# Fitting a nanobody to a DUF6538 surface

How does a binder cover oily side chains when charged ones lie right beside them? This site, on a DUF6538 domain-containing protein from Azospirillum, poses that problem. Its largely helical surface mixes leucines, methionine, valine and phenylalanine with arginines and a glutamate, whose charges need water or polar partners.

Target sequence: MSSYLKRKGDRMVFRRRIPQSLIARFGRSKLAISLGDLGPRAARAKARALAAQSDELFSMVSRNLHLSPPK

Starting nanobody (VHH): QVQLVESGGGLVQAGGSLRLSCAASGFTSNIRAVWWYRQAPGKEREWVAAIYLPINYSWYADSVKGRFTISRDNAKNTVYLQMNSLKPEDTAVYYCNVIVRISPGVDRSYWGQGTQVTVSA

Predicted complex (target, then binder):
Amino acid sequence: MSSYLKRKGDRMVFRRRIPQSLIARFGRSKLAISLGDLGPRAARAKARALAAQSDELFSMVSRNLHLSPPK
Amino acid sequence: QVQLVESGGGLVQAGGSLRLSCAASGFTSNIRAVWWYRQAPGKEREWVAAIYLPINYSWYADSVKGRFTISRDNAKNTVYLQMNSLKPEDTAVYYCNVIVRISPGVDRSYWGQGTQVTVSA
Repeated sequence: MSSYLKRKGDRMVFRRRIPQSLIARFGRSKLAISLGDLGPRAARAKARALAAQSDELFSMVSRNLHLSPPK
Repeated sequence: QVQLVESGGGLVQAGGSLRLSCAASGFTSNIRAVWWYRQAPGKEREWVAAIYLPINYSWYADSVKGRFTISRDNAKNTVYLQMNSLKPEDTAVYYCNVIVRISPGVDRSYWGQGTQVTVSA
């Protein structure tokens, strides 16, 4: 459930691999969001929310890859 | 009727700053994401910066990282691109692409007409 939650020193970070097809659009291979100094329970809850939000983000980007503005 | 307008472009000397605006009307509550692109004469369109609004997550192309910043006024359907330390190679027409949620599971993409940014040496 919290496979995206990583420890970095005494802080927690949400990290998730960006799908290969989207890496160029994001300019990076991983999505990383600091959770600050949240306690373990709060960090896990936030990470679950971010997992859902990043699912939406990846899905939305995949559906809407329009690189040319209309004339 | 939905309208999307970029503004804030202009002529500036290298090292200067500009703030671009991407203002949406006709859909006031459901903007999900904004992408900024630019296109210089004779070049392909280049992605510059983006923001995913539900969590205020922004990210940037390496060529502008540290110099450009996206911000949003939560009370308005306007997203800004603050461009600092401008270089001649930033000269381009800048476009915003806005993704709006029009119903559950259905998104729609809108493009502005562009605003010119010119950076002189």

Numbering runs sequentially along each chain, without an antibody scheme; CDR1, CDR2 and CDR3 are the binder's variable loops. All structures and binding effects come from computer modelling rather than measurement. Each candidate is built on the best design so far and compared with it.

## The hydrophobic face and its rim

What happens with I99L and S109G, both in CDR3?

Result: Predicted affinity holds steady, and neither change is kept. Leucine covers the target's Met60 and Asn64 as isoleucine does, while glycine gives up only a faint contact with Asn64.

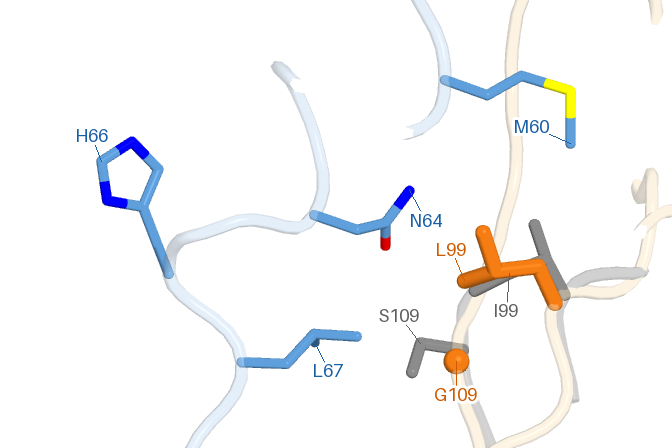
I99L and S109G near target Met60, Asn64 and Leu67, with old side chains gray, new ones orange and target residues blue. Dashes in these pictures mark polar contacts in a single prediction; the discussion ignores those that don't recur across predictions.

How do W35Y in CDR1 and W59V in CDR2 fare together?

Result: The modelled interaction is about as strong, so both tryptophans stay. Tyrosine loses the packing on target Arg25 and only grazes Val61; valine keeps Phe26 but loses Arg28. The binder shifts, and new contacts from its Trp47 and Tyr57 may compensate.

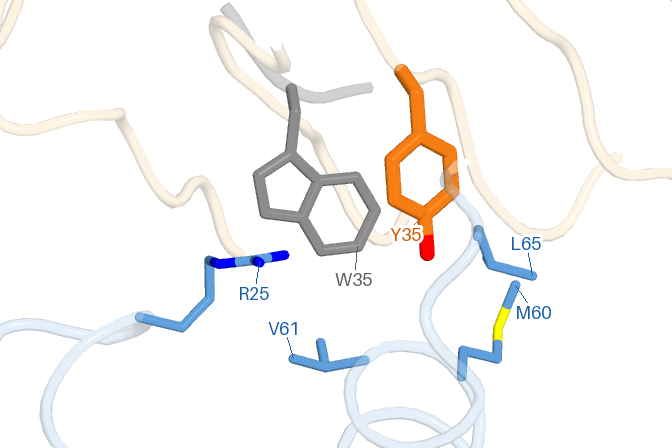
W35Y beside target Arg25, Met60 and Val61.

What does S109N do in CDR3?

Result: It is expected to help and is carried forward. Serine only brushes the target's Asn64, whereas the longer asparagine rests against Leu67. That reach may explain the gain, though contacts also rearrange elsewhere.

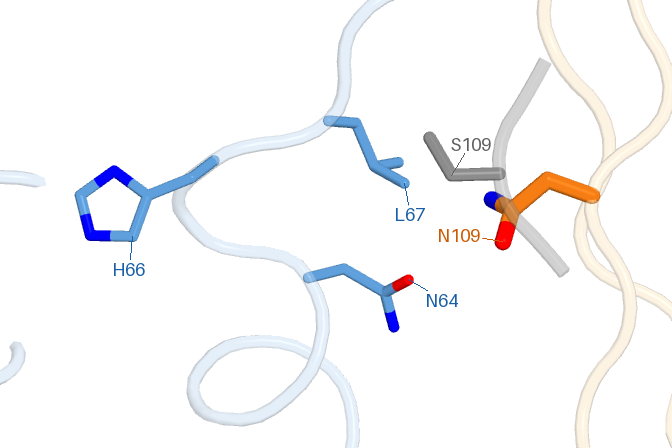
S109N near target Asn64, His66 and Leu67.

## The CDR2 aromatics and neighbouring loops

What follows when Y57F removes a hydroxyl from CDR2?

Result: Predicted binding is much the same, and tyrosine stays. The hydrogen bond to target Arg28 disappears, but the ring still lies against Phe26 and Leu31 and adds packing on Arg28 and Leu57. That bond appears dispensable.

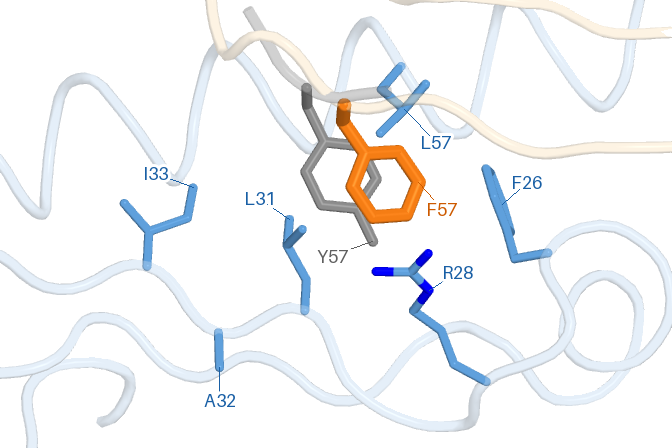
Y57F among target Phe26, Arg28, Leu31 and Leu57.

How does Y52E, also in CDR2, affect binding?

Result: The predicted loss is large, and the change is dropped. Tyrosine packs against target Gln53, Glu56, Leu57 and Met60 and hydrogen-bonds to the first two. The glutamate version has no reliable modelled placement, but losing the ring and putting negative charge beside Glu56 are plausible causes.

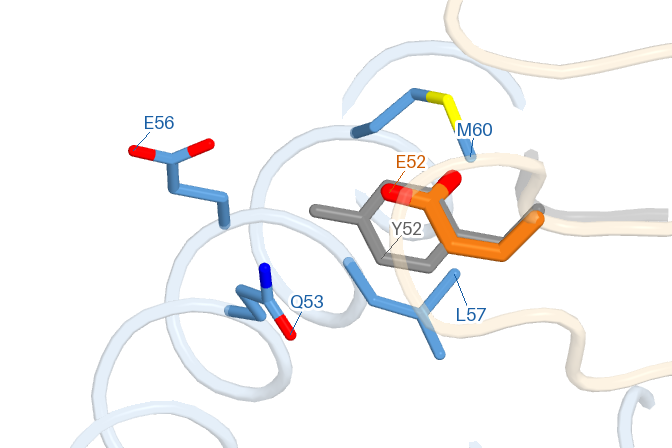
Y52E with target Gln53, Glu56, Leu57 and Met60.

What comes of pairing N56S in CDR2 with G105N in CDR3?

Result: Predicted affinity rises, and both changes are kept. Binder position 56 makes no lasting contact either way, and the new Asn105 only skims target Arg63. Elsewhere, binder Asp107 gains a hydrogen bond to target Asn64, and framework Arg45 packs on Ser68. The benefit may be indirect and cannot be assigned to either change.

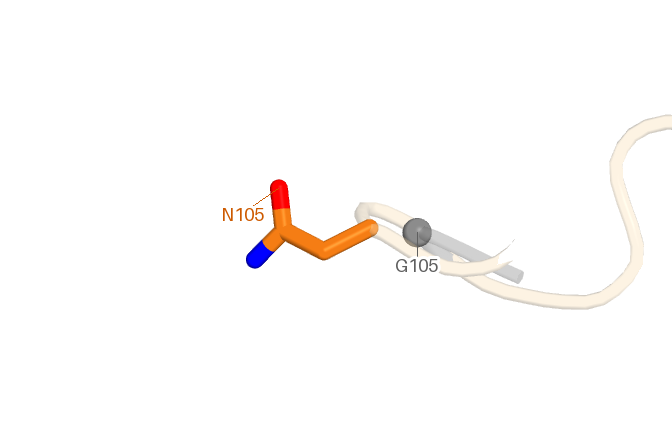
G105N, with no target residue close enough to draw.

What about Y57P in CDR2 with R101F in CDR3?

Result: This candidate is predicted to bind more weakly and is set aside. Proline retains target Leu31 but loses Phe26 and the hydrogen bond to Arg28. Phenylalanine cannot replace arginine's salt bridge to target Glu56. Either change, or both, could be responsible.

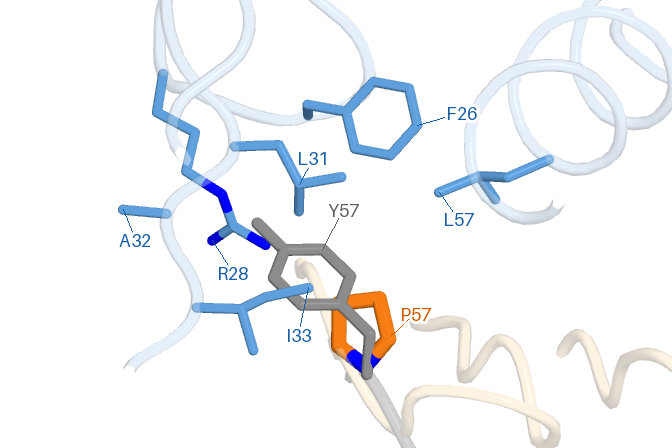
Y57P near target Phe26, Arg28 and Leu31.

## CDR1 and the CDR3 edge

How does the larger side chain of A33I fare in CDR1?

Result: The modelled interaction gets much stronger, and the change is adopted. Alanine hardly reaches target Met60, while isoleucine packs against Leu57, probably filling spare hydrophobic space. Among other rearrangements, binder Trp47 gains contact with target Phe26, and Trp59 hydrogen-bonds to the Arg25 backbone.

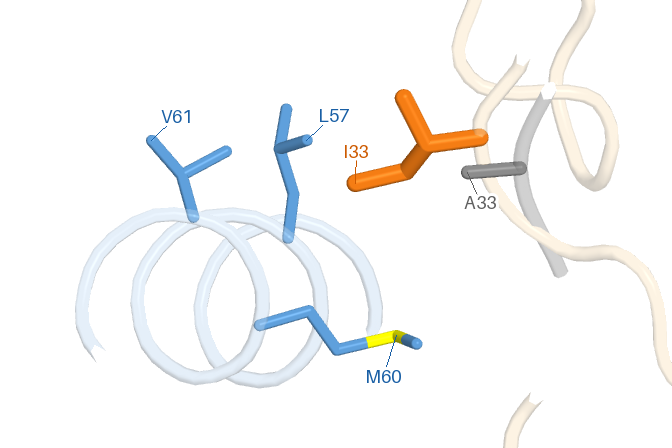
A33I facing target Leu57, Met60 and Val61.

What does N105Y do in CDR3?

Result: Predicted affinity barely moves, so asparagine remains. Both side chains merely graze target Arg63, and the ring finds no extra surface to cover.

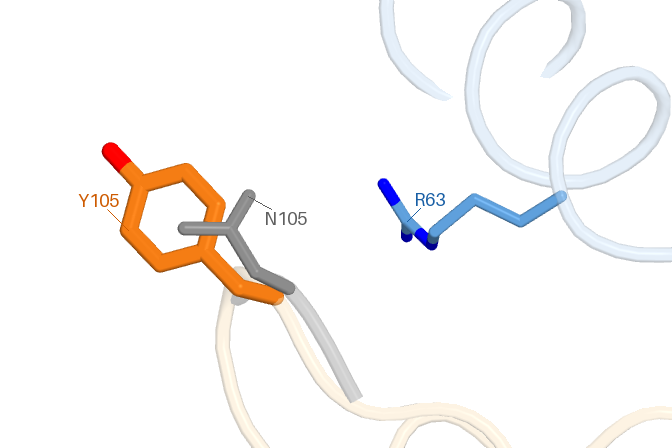
N105Y near target Arg63.

What happens when I33G removes a CDR1 side chain?

Result: Predicted affinity falls sharply, and isoleucine is retained. Glycine loses the packing on target Leu57, and binder Trp35 and Tyr37 lose their contacts with Arg25. Together with A33I, this suggests that hydrophobic bulk here helps seat the surrounding interface.

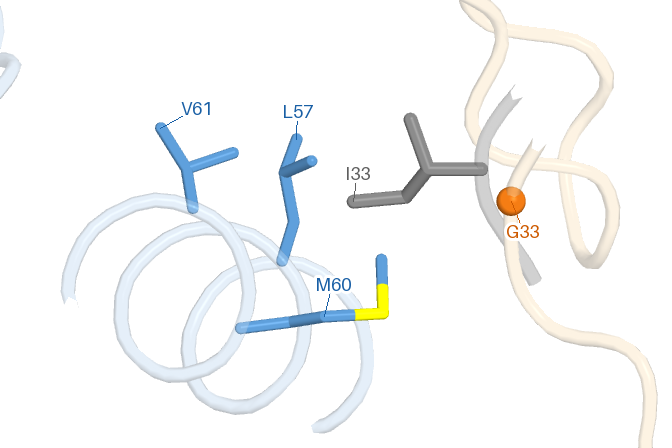
I33G opposite target Leu57, Met60 and Val61.

## CDR2 and the charged residues nearby

What does the added methyl group of S58T do in CDR2?

Result: It makes little predicted difference and is not kept. Serine and threonine both have only marginal contact with target Arg28.

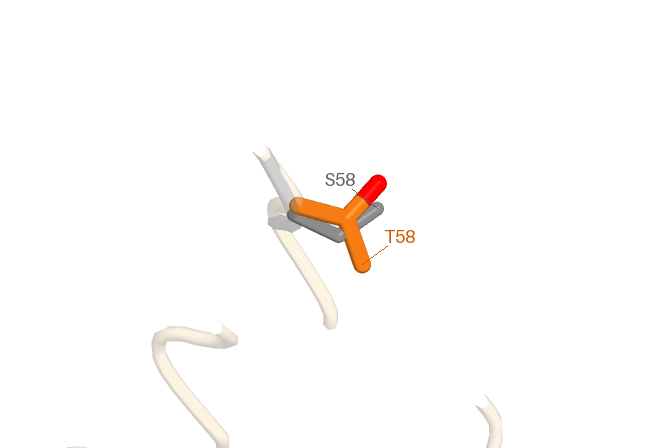
S58T, with no target residue within drawing range.

How does Y57R fare in CDR2?

Result: It is expected to hurt badly and is discarded. Arginine keeps contact with target Leu31 and hydrogen-bonds to the Ala32 backbone, but loses the packing on target Ile33. It also places positive charge beside Arg28, tyrosine's hydrogen-bond partner. Repulsion is a likely cause, and the binder's own Ile33 loses its hold on target Leu57.

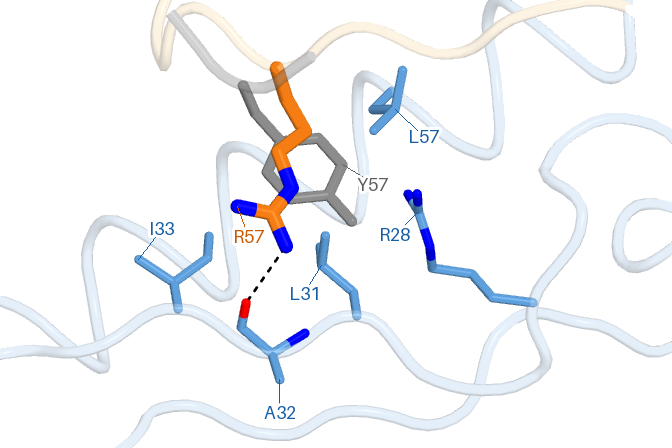
Y57R beside target Arg28, Leu31, Ala32 and Ile33.

What follows from combining Y52F and S58G in CDR2?

Result: The modelled interaction is essentially unchanged, and neither change is adopted. Phenylalanine gives up the hydrogen bonds to target Gln53 and Glu56 but still packs on both and on Leu57. Glycine loses only a glancing contact with Arg28. At binder position 52, the ring seems to matter more than the hydroxyl.

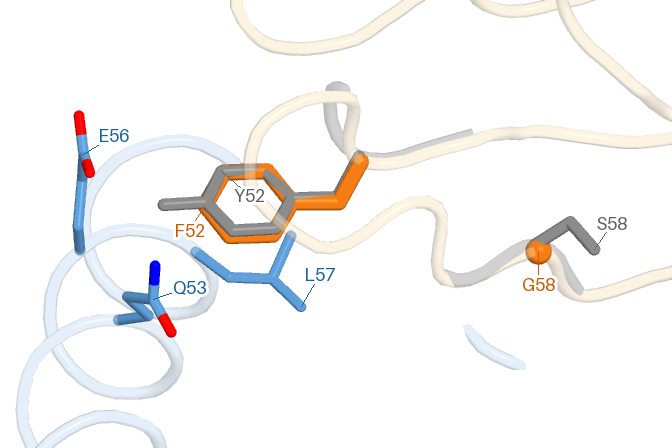
Y52F and S58G, with target Gln53, Glu56 and Leu57.

What is the effect of P54L in the same loop?

Result: There is no clear predicted gain or loss, so proline stays. Leucine, like proline, scarcely reaches target Gln53 and Glu56.

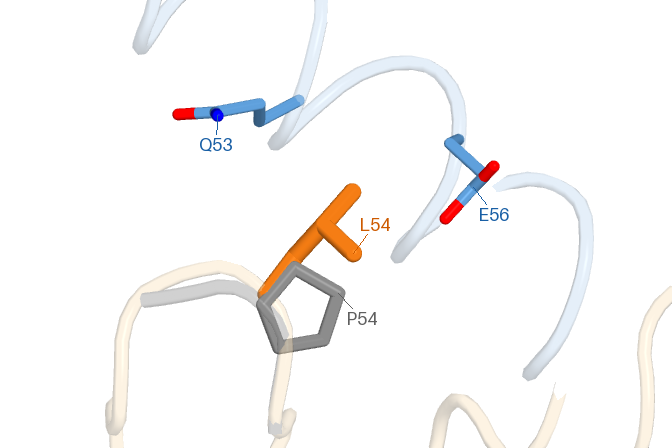
P54L near target Gln53 and Glu56.

What happens when Y57L replaces the CDR2 ring with a branched chain?

Result: Predicted affinity stays level, and the change is not kept. Leucine loses the hydrogen bond to target Arg28 but preserves packing on target Leu31 and Ile33. A sizeable, uncharged hydrophobic group appears sufficient.

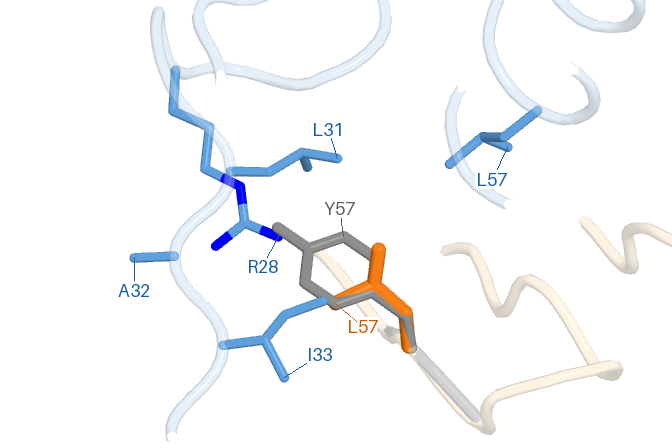
Y57L among target Arg28, Leu31 and Ile33.

How do R32K in CDR1 and S58T in CDR2 fare together?

Result: The candidate is predicted to bind about as tightly, and the best design so far stands. Lysine reproduces arginine's salt bridge to target Glu56 and its packing on Glu56 and Met60. Threonine again only brushes Arg28.

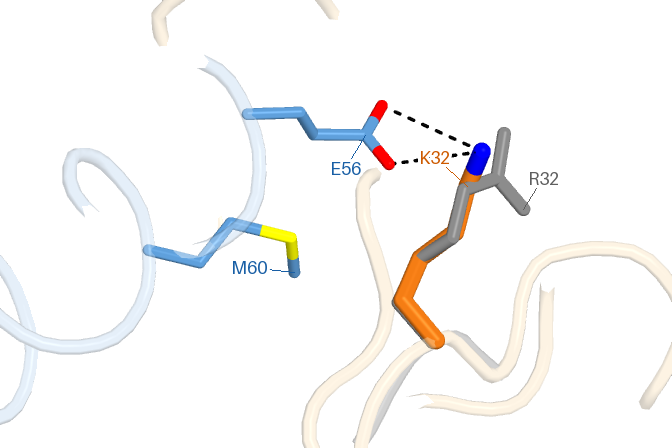
R32K beside target Glu56 and Met60.

And R32K alone?

Result: Predicted binding is again similar, so arginine remains. Lysine keeps the same contacts, suggesting that either long, positive side chain serves. Binder Arg101 trades its own Glu56 salt bridge for packing on target Met60 at no evident net cost.

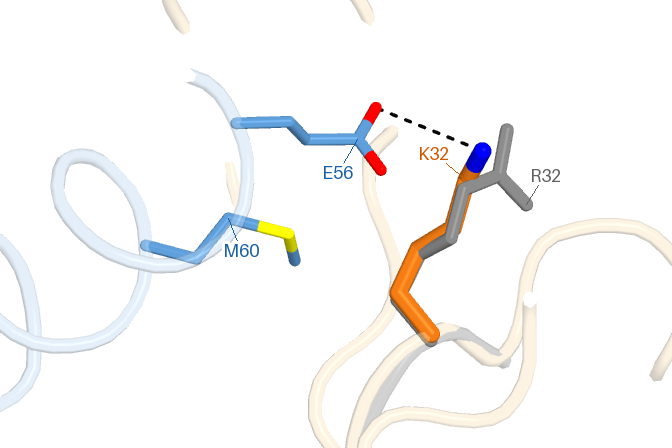
R32K with target Glu56 and Met60.

What does W59A do in CDR2?

Result: The modelled interaction gets far weaker, and tryptophan stays. Its ring packs on target Phe26 and Leu57 and hydrogen-bonds to the Arg25 backbone; alanine only grazes Arg28. Lost hydrophobic cover is a likely cause. Valine, tolerated earlier alongside W35Y in a shifted pose, still reached Phe26.

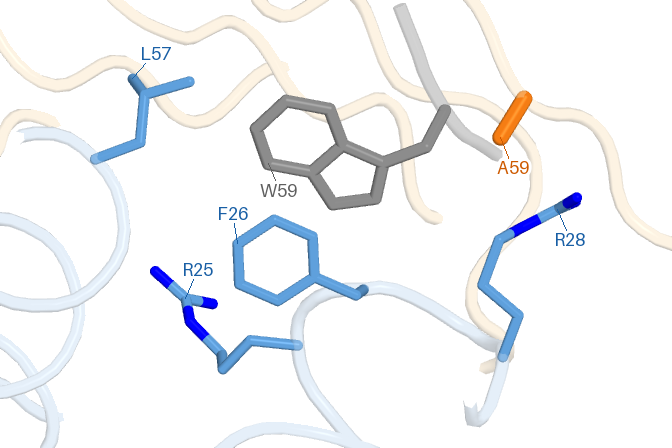
W59A near target Arg25, Phe26, Arg28 and Leu57.

## The CDR3 tip

What comes of adding a charge with P104K?

Result: The predicted effect is negligible, and the change is not kept. Proline just skims target Arg63, and lysine makes no lasting contact, although binder Asn105 gains a hydrogen bond to Arg63.

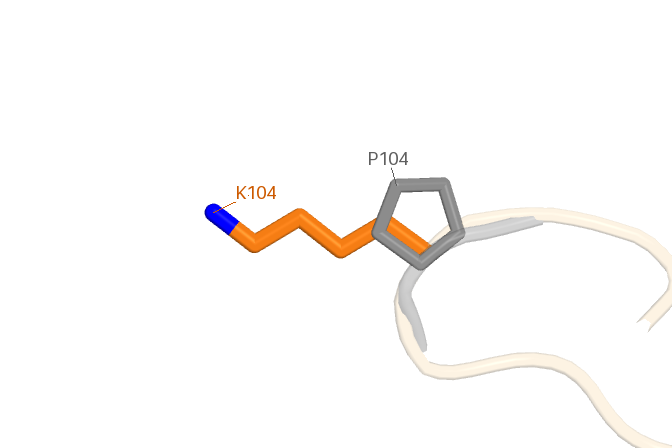
P104K, with no target residue near enough to show.

## What this target wants from a binder

The best design overall carries A33I, N56S, G105N and S109N. It is predicted to bind much more tightly than the starting nanobody, with a confidently modelled interface.

Final sequence: QVQLVESGGGLVQAGGSLRLSCAASGFTSNIRIVWWYRQAPGKEREWVAAIYLPISYSWYADSVKGRFTISRDNAKNTVYLQMNSLKPEDTAVYYCNVIVRISPNVDRNYWGQGTQVTVSA

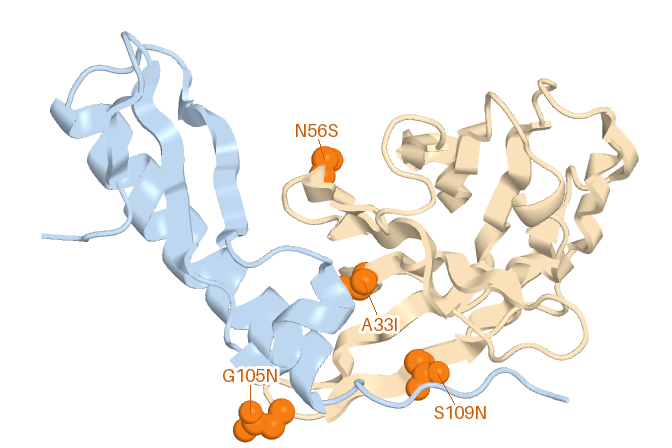
The final complex, with the target pale blue, the binder pale orange and side chains that differ from the start as orange spheres.

The predictions favor hydrophobic cover of the target's Leu57 and Phe26. On the binder, that means isoleucine at 33, an aromatic ring at 52 and a substantial side chain such as tryptophan at 59. Binder position 57 accepts tyrosine, phenylalanine or leucine against target Leu31. The tyrosine hydrogen bonds at 52 and 57 appear optional.

Around this core, the predictions favor arginine or lysine at binder position 32, facing target Glu56, and asparagine at 109, against Leu67. Ser56 and Asn105 are supported only as a pair. Binder Arg101 and Asp107 form salt bridges to target Glu56 and Arg63, and framework Tyr37, Trp47 and Trp111 extend the interface, though none was changed on its own. Binder positions 54, 58 and 104 show little response to the changes tried.

The predictions argue against stripping binder positions 33 or 59 down to tiny side chains, and against replacing a packed ring with a charge that matches its neighbour on the target: glutamate at 52 beside Glu56, or arginine at 57 beside Arg28.